Fitting an antibody to the helical face of Prp

The surface this antibody covers is a stretch of helices and neighbouring loops on Prp, a ribosomal processing cysteine protease from Eubacteriales. It offers a tyrosine flanked by aspartates, a largely nonpolar patch around a cysteine, and glycine-rich loops with accessible backbone.

The target sequence: MIDIIFYTKNDKKYSFECSGHAGYSDYGNDIVCSAVSALVINCINSINELTDSKTKLDSDDENGGYLKFEVESALSSDVSILIESLYLGLNEIKKNYNNYIDLHIEEV

The starting antibody Fv: VH: QVKLQQSGAEFVKAGASVKLSCKTSGYLFLAGITHWVKQSPGQGLEWIGEISPLFGGANYNQKFKGKATLTVDKSSSTAYMHLNSLTSEDSAVYYCTSFFLLLFSWGQGTTVTVSS VL: DIELTQSPLSLPVSLGDQASISCTSSQSLLFGIGLNALHWYLQKPGQSPKLLIYTASNRDSGVPDRFSGSGSGTDFTLKISRVEAADLGIYFCSQGLKIPPTFGGGTKLEIK

Predicted starting complex, target first:
Amino acid sequence: MIDIIFYTKNDKKYSFECSGHAGYSDYGNDIVCSAVSALVINCINSINELTDSKTKLDSDDENGGYLKFEVESALSSDVSILIESLYLGLNEIKKNYNNYIDLHIEEV
Amino acid sequence: QVKLQQSGAEFVKAGASVKLSCKTSGYLFLAGITHWVKQSPGQGLEWIGEISPLFGGANYNQKFKGKATLTVDKSSSTAYMHLNSLTSEDSAVYYCTSFFLLLFSWGQGTTVTVSS
Amino acid sequence: DIELTQSPLSLPVSLGDQASISCTSSQSLLFGIGLNALHWYLQKPGQSPKLLIYTASNRDSGVPDRFSGSGSGTDFTLKISRVEAADLGIYFCSQGLKIPPTFGGGTKLEIK
Repeated sequence: MIDIIFYTKNDKKYSFECSGHAGYSDYGNDIVCSAVSALVINCINSINELTDSKTKLDSDDENGGYLKFEVESALSSDVSILIESLYLGLNEIKKNYNNYIDLHIEEV
Repeated sequence: QVKLQQSGAEFVKAGASVKLSCKTSGYLFLAGITHWVKQSPGQGLEWIGEISPLFGGANYNQKFKGKATLTVDKSSSTAYMHLNSLTSEDSAVYYCTSFFLLLFSWGQGTTVTVSS
Repeated sequence: DIELTQSPLSLPVSLGDQASISCTSSQSLLFGIGLNALHWYLQKPGQSPKLLIYTASNRDSGVPDRFSGSGSGTDFTLKISRVEAADLGIYFCSQGLKIPPTFGGGTKLEIK
């Protein structure tokens, strides 16, 4: 199961954290893992390439299986839309593959 | 076109270890799932294990637990397979594959030859 | 483990013949939304396996339309409508539905 937590301040998403764990059939896990990875990487790359925001990416480079992304600067509307776009796509994956992904929001 | 580039042939003595590499593009490496497959003469294709850089550590075929160790280096977009305590039964061609969006891409293979 | 049984093990043909290769799974390969986790590869001498058909019936990019895959559940077929010299080699089916992913024993397509 893939676990994804979005962090909010004042109801605005500014960070997310991903961790994965095998526990389902290989094919279903591989499909969901690939889809989630594509959306997450696209979101991170879009913020870094298309906006002026300062960001922090924290990951387990040796073992994999963990990633945390955070916007350190003030949230612009374009960054906010990109993070909401990620949430929207992940929520659609969850609707169709609910046994493979947990999606949470946590206000800080 | 996705390209997986594997390290060169290995000629090693029994009891030694080898570390094989498989380099992909940065996007496919992170988004995809790297699998490793063994092809022995007369035994066909055997799945060794898989590794996902983002979401899962390594999963292994029970047959290869203790023989193979899978790791990644995200900065170089490279997956590795370490084979320990080599015997003549480990002489084979080893492939890496990448699974992304229902498709598998294969590396060119690395031949490992173990001498007594 | 899910066993994949290919038939025949050797298939001698003349160029231009039709060819048909069977793959039978010990368990259903049907996944979720109607996909079958069954793939077909061709391996030519000295080369890596190359994907031909994914999810039972979908041709990979660049694969000629003389290749077609069919079947669902446990029984799958690869057909070649007109065999060319470039089609000679060993054909494998594979499943990725369950750990460990497994492969069929291969079918050698060769000249009579």

All structures and binding outcomes here are computed by a model, and none is measured. Numbering runs sequentially along each chain. Antibody residues carry VH or VL, and all others belong to the target. Each candidate is compared with the parent sequence, the best design so far.

Say we introduce VH Gly56→Val and VH Gly57→Ser in CDR-H2, where the glycines only brush the loops around Asn63. Gain, loss or no real change?

Result: a predicted gain, and this becomes the parent sequence. VH Val56 rests against Asp61 and Gly64, while VH Ser57 grazes Gly65. The valine plausibly fills space that glycine leaves empty, though the pair is not tested separately.

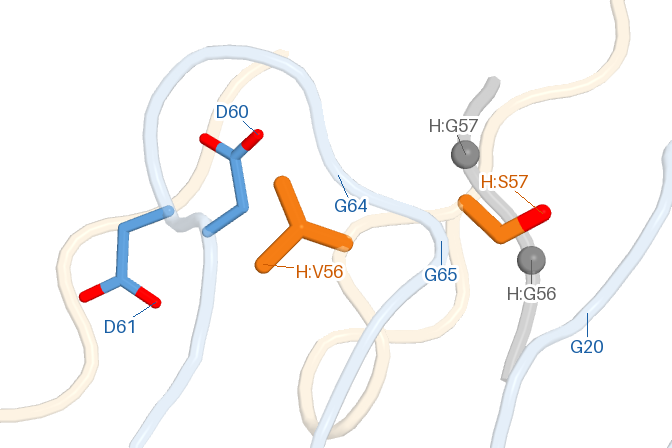
VH Gly56→Val and VH Gly57→Ser near Asp61, Gly64 and Gly65, with old side chains gray, new ones orange and target residues blue. The close-ups each come from a single predicted structure, whose polar contacts are dashed; the description keeps to bonds found in a majority of the models.

In CDR-L3, VL Gly96 and VL Leu97 hydrogen-bond to Tyr27, backbone to backbone, and VL Lys98 skims Ser25 and Asp26. Tighter or looser binding after VL Gly96→Ala, VL Leu97→Tyr and VL Lys98→Arg?

Result: looser, by prediction. The model finds no reliable placement for the antibody. Changing adjacent residues together may disturb the loop's backbone bonds.

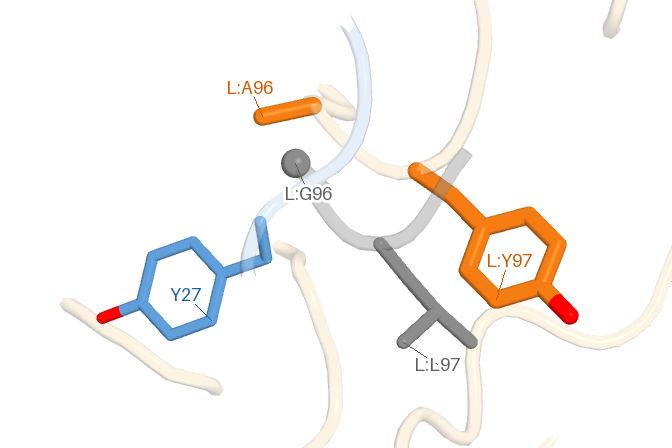
VL Gly96→Ala and VL Leu97→Tyr beside Tyr27.

In CDR-H3, VH Phe99 lies against Tyr27, Asp30 and Ile31, while VH Phe100 just reaches Ser34. Should we expect improvement from VH Phe99→Met and VH Phe100→His?

Result: no, expect a steep decline. The binding geometry becomes uncertain. Flexible methionine and polar histidine may be poor stand-ins for flat, nonpolar rings.

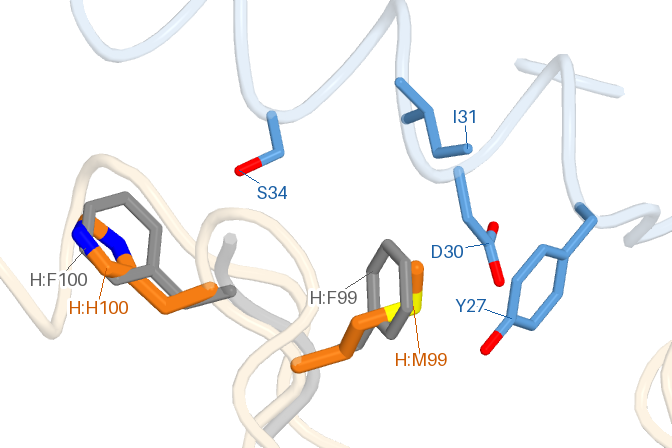
VH Phe99→Met and VH Phe100→His with Tyr27, Asp30, Ile31 and Ser34.

What happens if we go with VL Ala37→Gly and VL Leu97→Asp? The alanine touches Tyr27, and the leucine bonds to its backbone.

Result: predicted binding gets weaker, with no dependable pose. Glycine removes a contacting methyl group, and aspartate brings negative charge near Asp26, so either could be responsible.

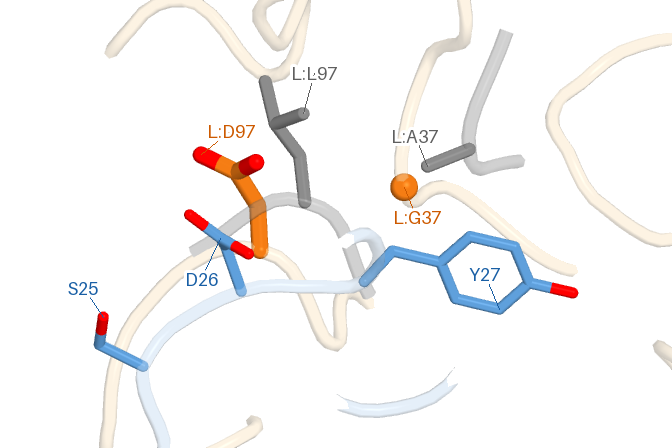
VL Leu97→Asp and VL Ala37→Gly near Ser25, Asp26 and Tyr27.

VH Phe55 sits against Cys18, Cys33 and Leu67 and bonds to the Gly65 backbone, while VH Phe99 covers Tyr27, Asp30 and Ile31. Do VH Phe55→Lys and VH Phe99→Ile reduce affinity?

Result: yes, predicted affinity drops sharply. The complex cannot be modelled with confidence. Burying lysine among nonpolar side chains is probably costly, and another ring is lost alongside it.

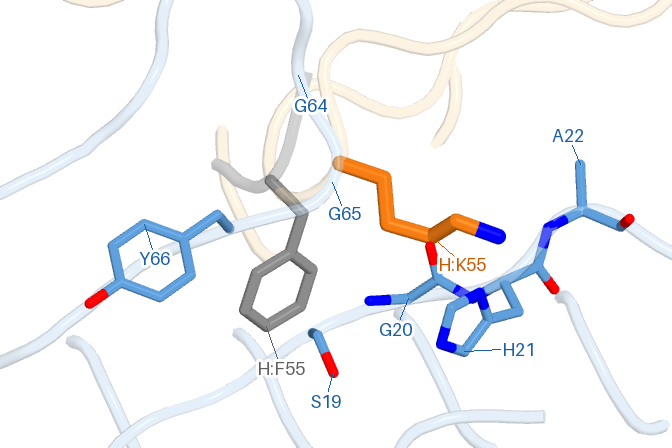
VH Phe55→Lys, with the variant laid onto the earlier design's pose, near Gly20, His21 and Gly65.

How do VH Gly32→Tyr, VH Glu50→Gly and VL Ala37→His affect the bound state? The glycine grazes Ser34, the glutamate hydrogen-bonds to Ser25 but sits near like-charged Asp30, and the alanine touches Tyr27.

Result: its predicted stability is about the same, and the parent sequence stays. VH Tyr32 and VH Gly50 make no lasting contact, and VL His37 brushes Ile31. The antibody shifts, with VH Tyr27 trading Ala38 and Ile41 for Asn42 and Asn45, apparently an even exchange.

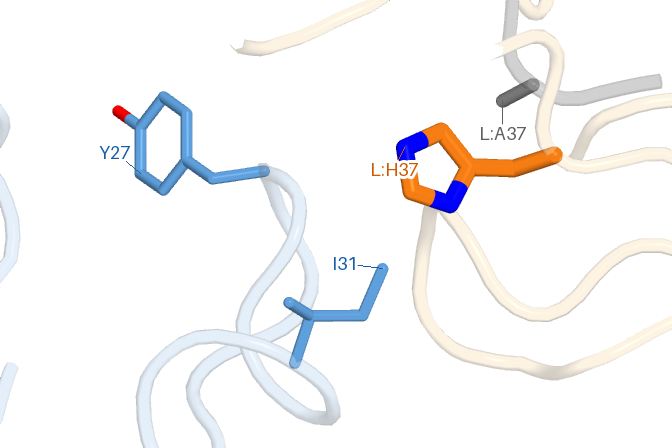
VL Ala37→His beside Tyr27 and Ile31.

Say we make VH Asn59→Val, where the asparagine skims Ala22, Gly23 and Ser25, and VH Phe99→Leu, at the ring covering Tyr27, Asp30 and Ile31. Gain, loss or no real change?

Result: a predicted loss, again without a trustworthy pose. Methionine, isoleucine and leucine at VH 99 all accompany declines. Each comes with another substitution, but the pattern suggests that ring shape matters beyond hydrophobicity.

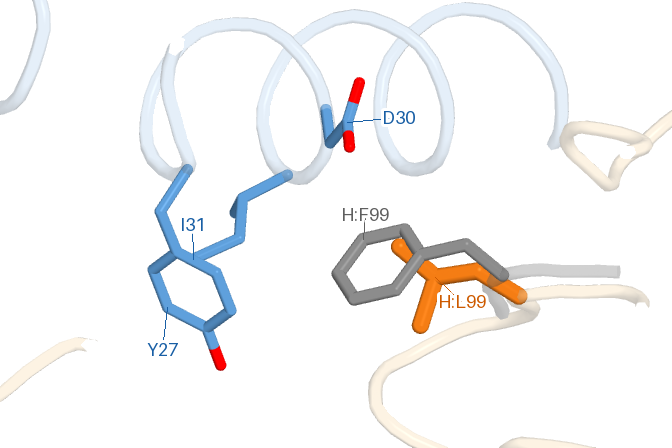
VH Phe99→Leu with Tyr27, Asp30 and Ile31.

Tighter or looser after VH Leu103→Pro, VL Leu35→Ile and VL Gly96→Ala? Neither leucine holds a stable contact, and the glycine bonds to the Tyr27 backbone.

Result: tighter in the model, and all three carry forward. VL Ile35 now meets Tyr27, VL Ala96 touches it only lightly, and VH Pro103 makes no persistent contact. VH Pro53 and VH Leu54 pick up backbone bonds to Gly65 and Tyr66, though contacts with Ala38 are lost. Proline and alanine restrict backbone motion, which may help the loops settle.

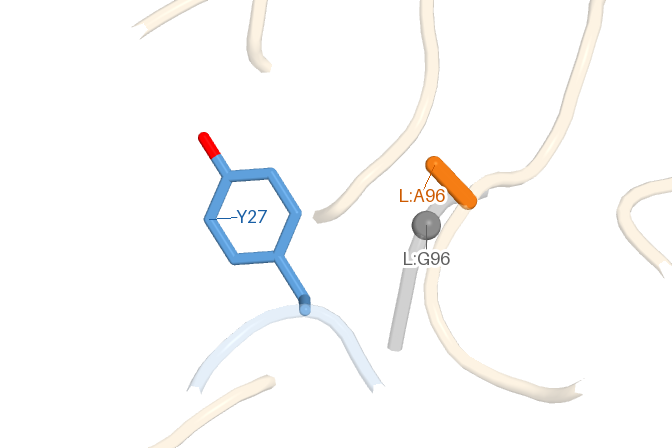
VL Gly96→Ala beside Tyr27.

VH Leu30 leans on Ile41, and VH Phe55 now nestles among Ile2, Cys18, Cys33, Val36 and Ser37. Should VH Leu30→Tyr and VH Phe55→His improve the binder?

Result: no, expect a large decline, with no well-defined pose. Histidine, like lysine, may be too polar for this pocket, although tyrosine could also crowd Ile41.

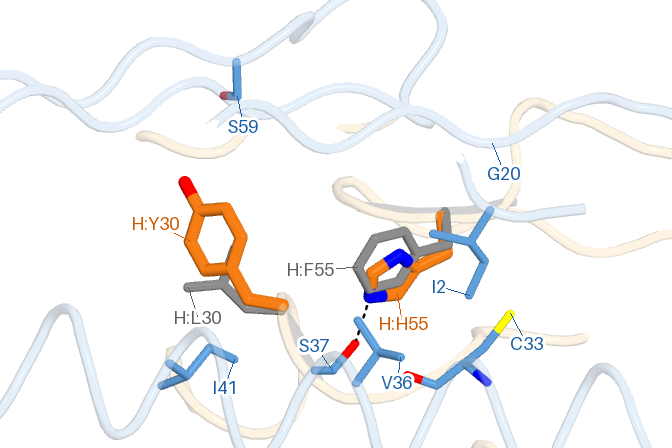
VH Phe55→His and VH Leu30→Tyr with Ile2, Cys33, Val36, Ser37 and Ile41.

What happens with VL Phe31→Leu, VL Asp60→Ala and VL Lys98→Arg? The phenylalanine lies on Tyr27 and Gly28, while the other two have no regular contact.

Result: predicted binding is roughly unchanged, so we keep the parent sequence. VL Leu31 moves to Asp26, VL Arg98 grazes Ser25, and VL Ala60 stays clear. Tyr27 gains VH Pro103 and VL His39 as neighbours but loses VL Ala37, and the changes seem to cancel.

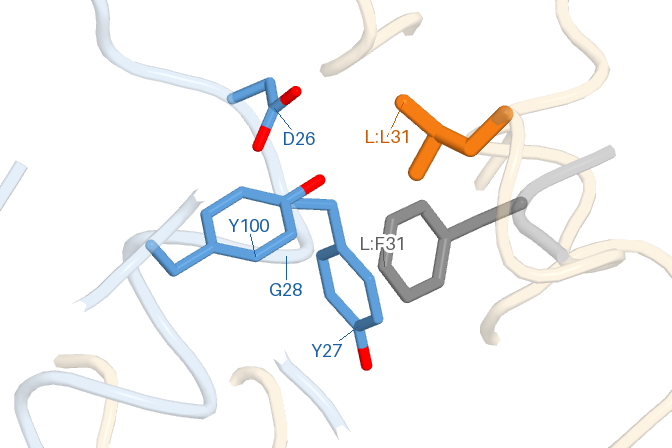
VL Phe31→Leu near Asp26, Tyr27 and Gly28.

Now combine VL Phe31→Leu and VL Lys98→Arg with VH Leu102→Gln. Of the old residues, only the phenylalanine keeps a contact, with Tyr27 and Gly28. Does this reduce affinity?

Result: no, it raises predicted affinity, giving a new parent sequence. VL Leu31 meets Asp26 and Tyr27, VH Gln102 brushes Tyr27, and VL Arg98 has no stable partner. VH Pro103 and VL His39 again close on Tyr27. Comparison with the previous candidate suggests that the glutamine helps, or that keeping VL Asp60 does.

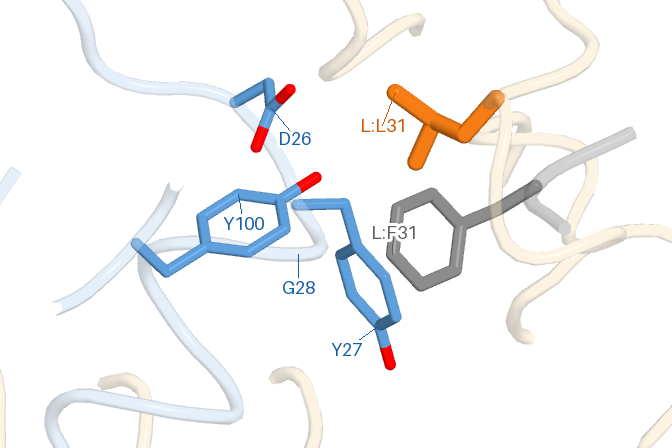
VL Phe31→Leu with Asp26, Tyr27, Gly28 and Tyr100.

How do VH Ser57→Arg and VH Pro103→Val affect the bound state? The serine skims Asn63, Gly64 and Gly65, and the proline rests on Tyr27.

Result: it is predicted to be destabilised. VH Arg57 forms a salt bridge with Asp60 and lies against Gly65, but VH Val103 lets go of Tyr27. Packing between VL Ala96 and Tyr27, and between VH Phe99 and Ile31, also disappears. The charge pair seems insufficient to pay for this.

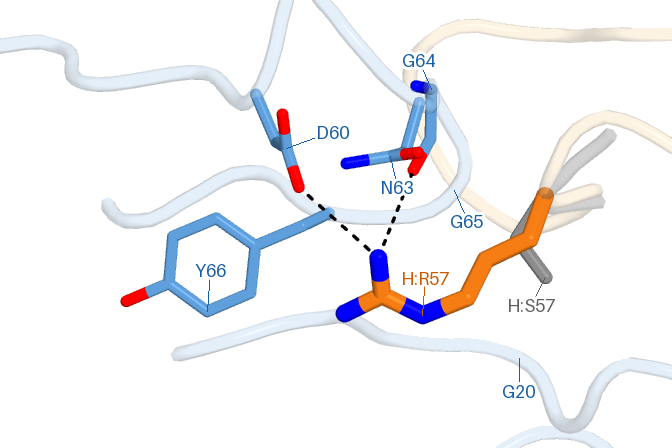
VH Ser57→Arg near Asp60, Asn63 and Gly65.

Say we make VH Ser52→Ala and VL Leu97→Tyr, where the serine bonds to Gly65 through its backbone and the leucine grazes Asp26. Gain, loss or no real change?

Result: a predicted gain, and both are kept. VH Ala52 lightly touches Cys33 and Gly64, and VL Tyr97 still only grazes Asp26. The benefit may be indirect: VH His35 gains a hydrogen bond to Asp30 and VH Leu54 packs against Ile41, even as VH Pro53 loses its backbone bonds.

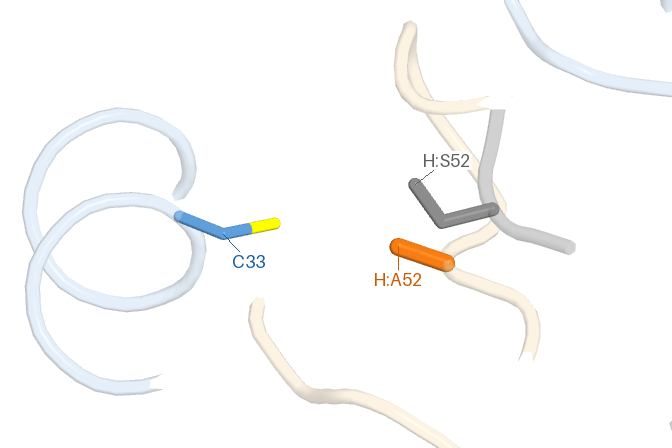
VH Ser52→Ala beside Cys33.

Tighter or looser after VH Pro53→Val and VH Phe104→Asp? The proline just reaches Gly64, and the phenylalanine has no settled contact.

Result: tighter, as modelled, and this becomes the parent sequence. Neither new residue holds onto the target, so direct contacts do not explain the gain. CDR-H2 does readjust: VH Leu54 meets Val40, and VH Phe55 packs on Cys33 while switching its backbone bond from Gly20 to Gly65.

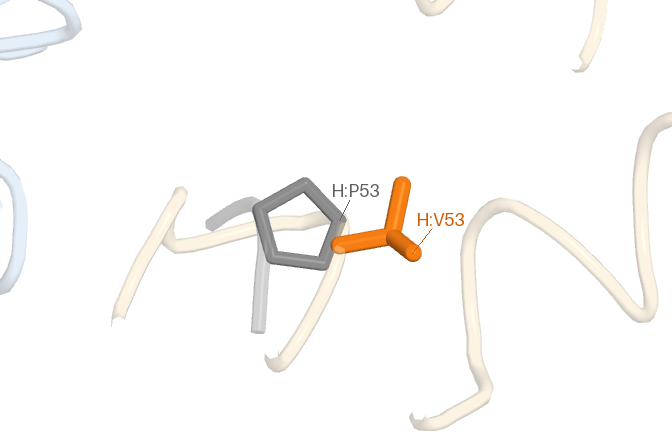
VH Pro53→Val, with no target residue close enough to draw.

VH Pro103 sits on Tyr27 and VL Leu31 on Asp26. Should we expect improvement from VH Pro103→Ile and VL Leu31→Lys?

Result: no, expect a steep decline. VL Lys31 makes a salt bridge with Asp26, but VH Ile103 loses Tyr27 and VH Ala31 leaves Ala38. As with valine, giving up the proline's fit and rigidity is a plausible cause, though the lysine may contribute.

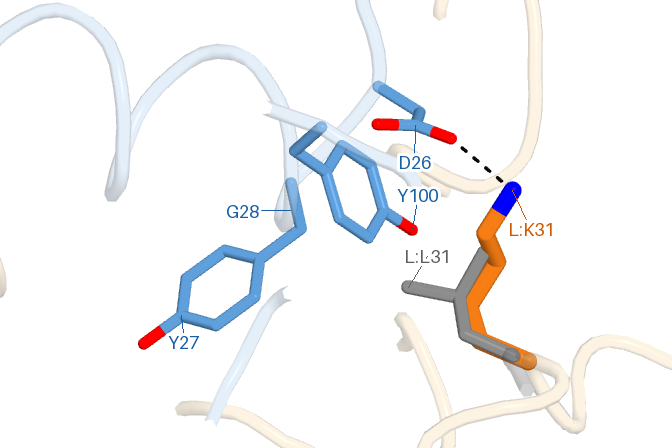
VL Leu31→Lys near Asp26, Tyr27 and Gly28.

The best design overall is the candidate that adds VH Pro53→Val and VH Phe104→Asp. It is predicted to bind far better than the start, with a confidently modelled interface. It includes all three CDR-L3 substitutions that fare poorly together early on, a sign that context matters.

Its sequence: VH: QVKLQQSGAEFVKAGASVKLSCKTSGYLFLAGITHWVKQSPGQGLEWIGEIAVLFVSANYNQKFKGKATLTVDKSSSTAYMHLNSLTSEDSAVYYCTSFFLQPDSWGQGTTVTVSS VL: DIELTQSPLSLPVSLGDQASISCTSSQSLLLGIGINALHWYLQKPGQSPKLLIYTASNRDSGVPDRFSGSGSGTDFTLKISRVEAADLGIYFCSQAYRIPPTFGGGTKLEIK

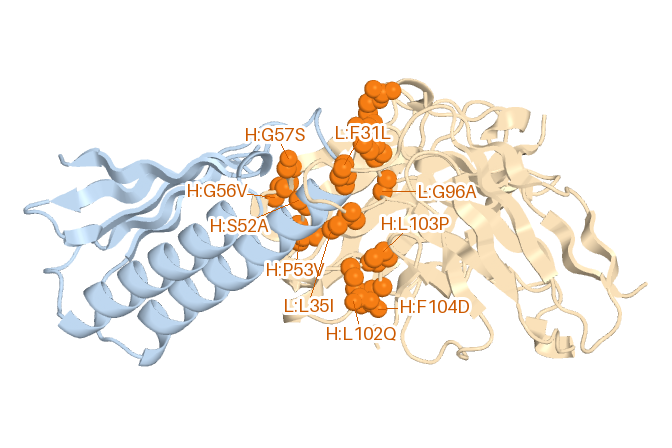
The final complex, with the target pale blue, the antibody pale orange and side chains that differ from the start as orange spheres.

The predictions favor surrounding Tyr27 with close-fitting side chains: an aromatic ring at VH 99, proline at VH 103, and VL Ile35, VL His39 and VL Ala96. They also favor phenylalanine at VH 55 against Cys18 and Cys33, leucine at VH 54 against Val40, Ile41 and Leu67, and a compact valine at VH 56 by Asp61. VH Tyr27, VH Leu30 and VH Phe100 cover the helix from Ser34 to Ile41, while hydrogen bonds to Asp30 and the Gly65 backbone complete the fit.

They argue against polar or charged residues at VH 55, nonaromatic replacements at VH 99, and giving up packing on Tyr27 while adding a salt bridge elsewhere. Since every candidate combines substitutions, these preferences remain inferences.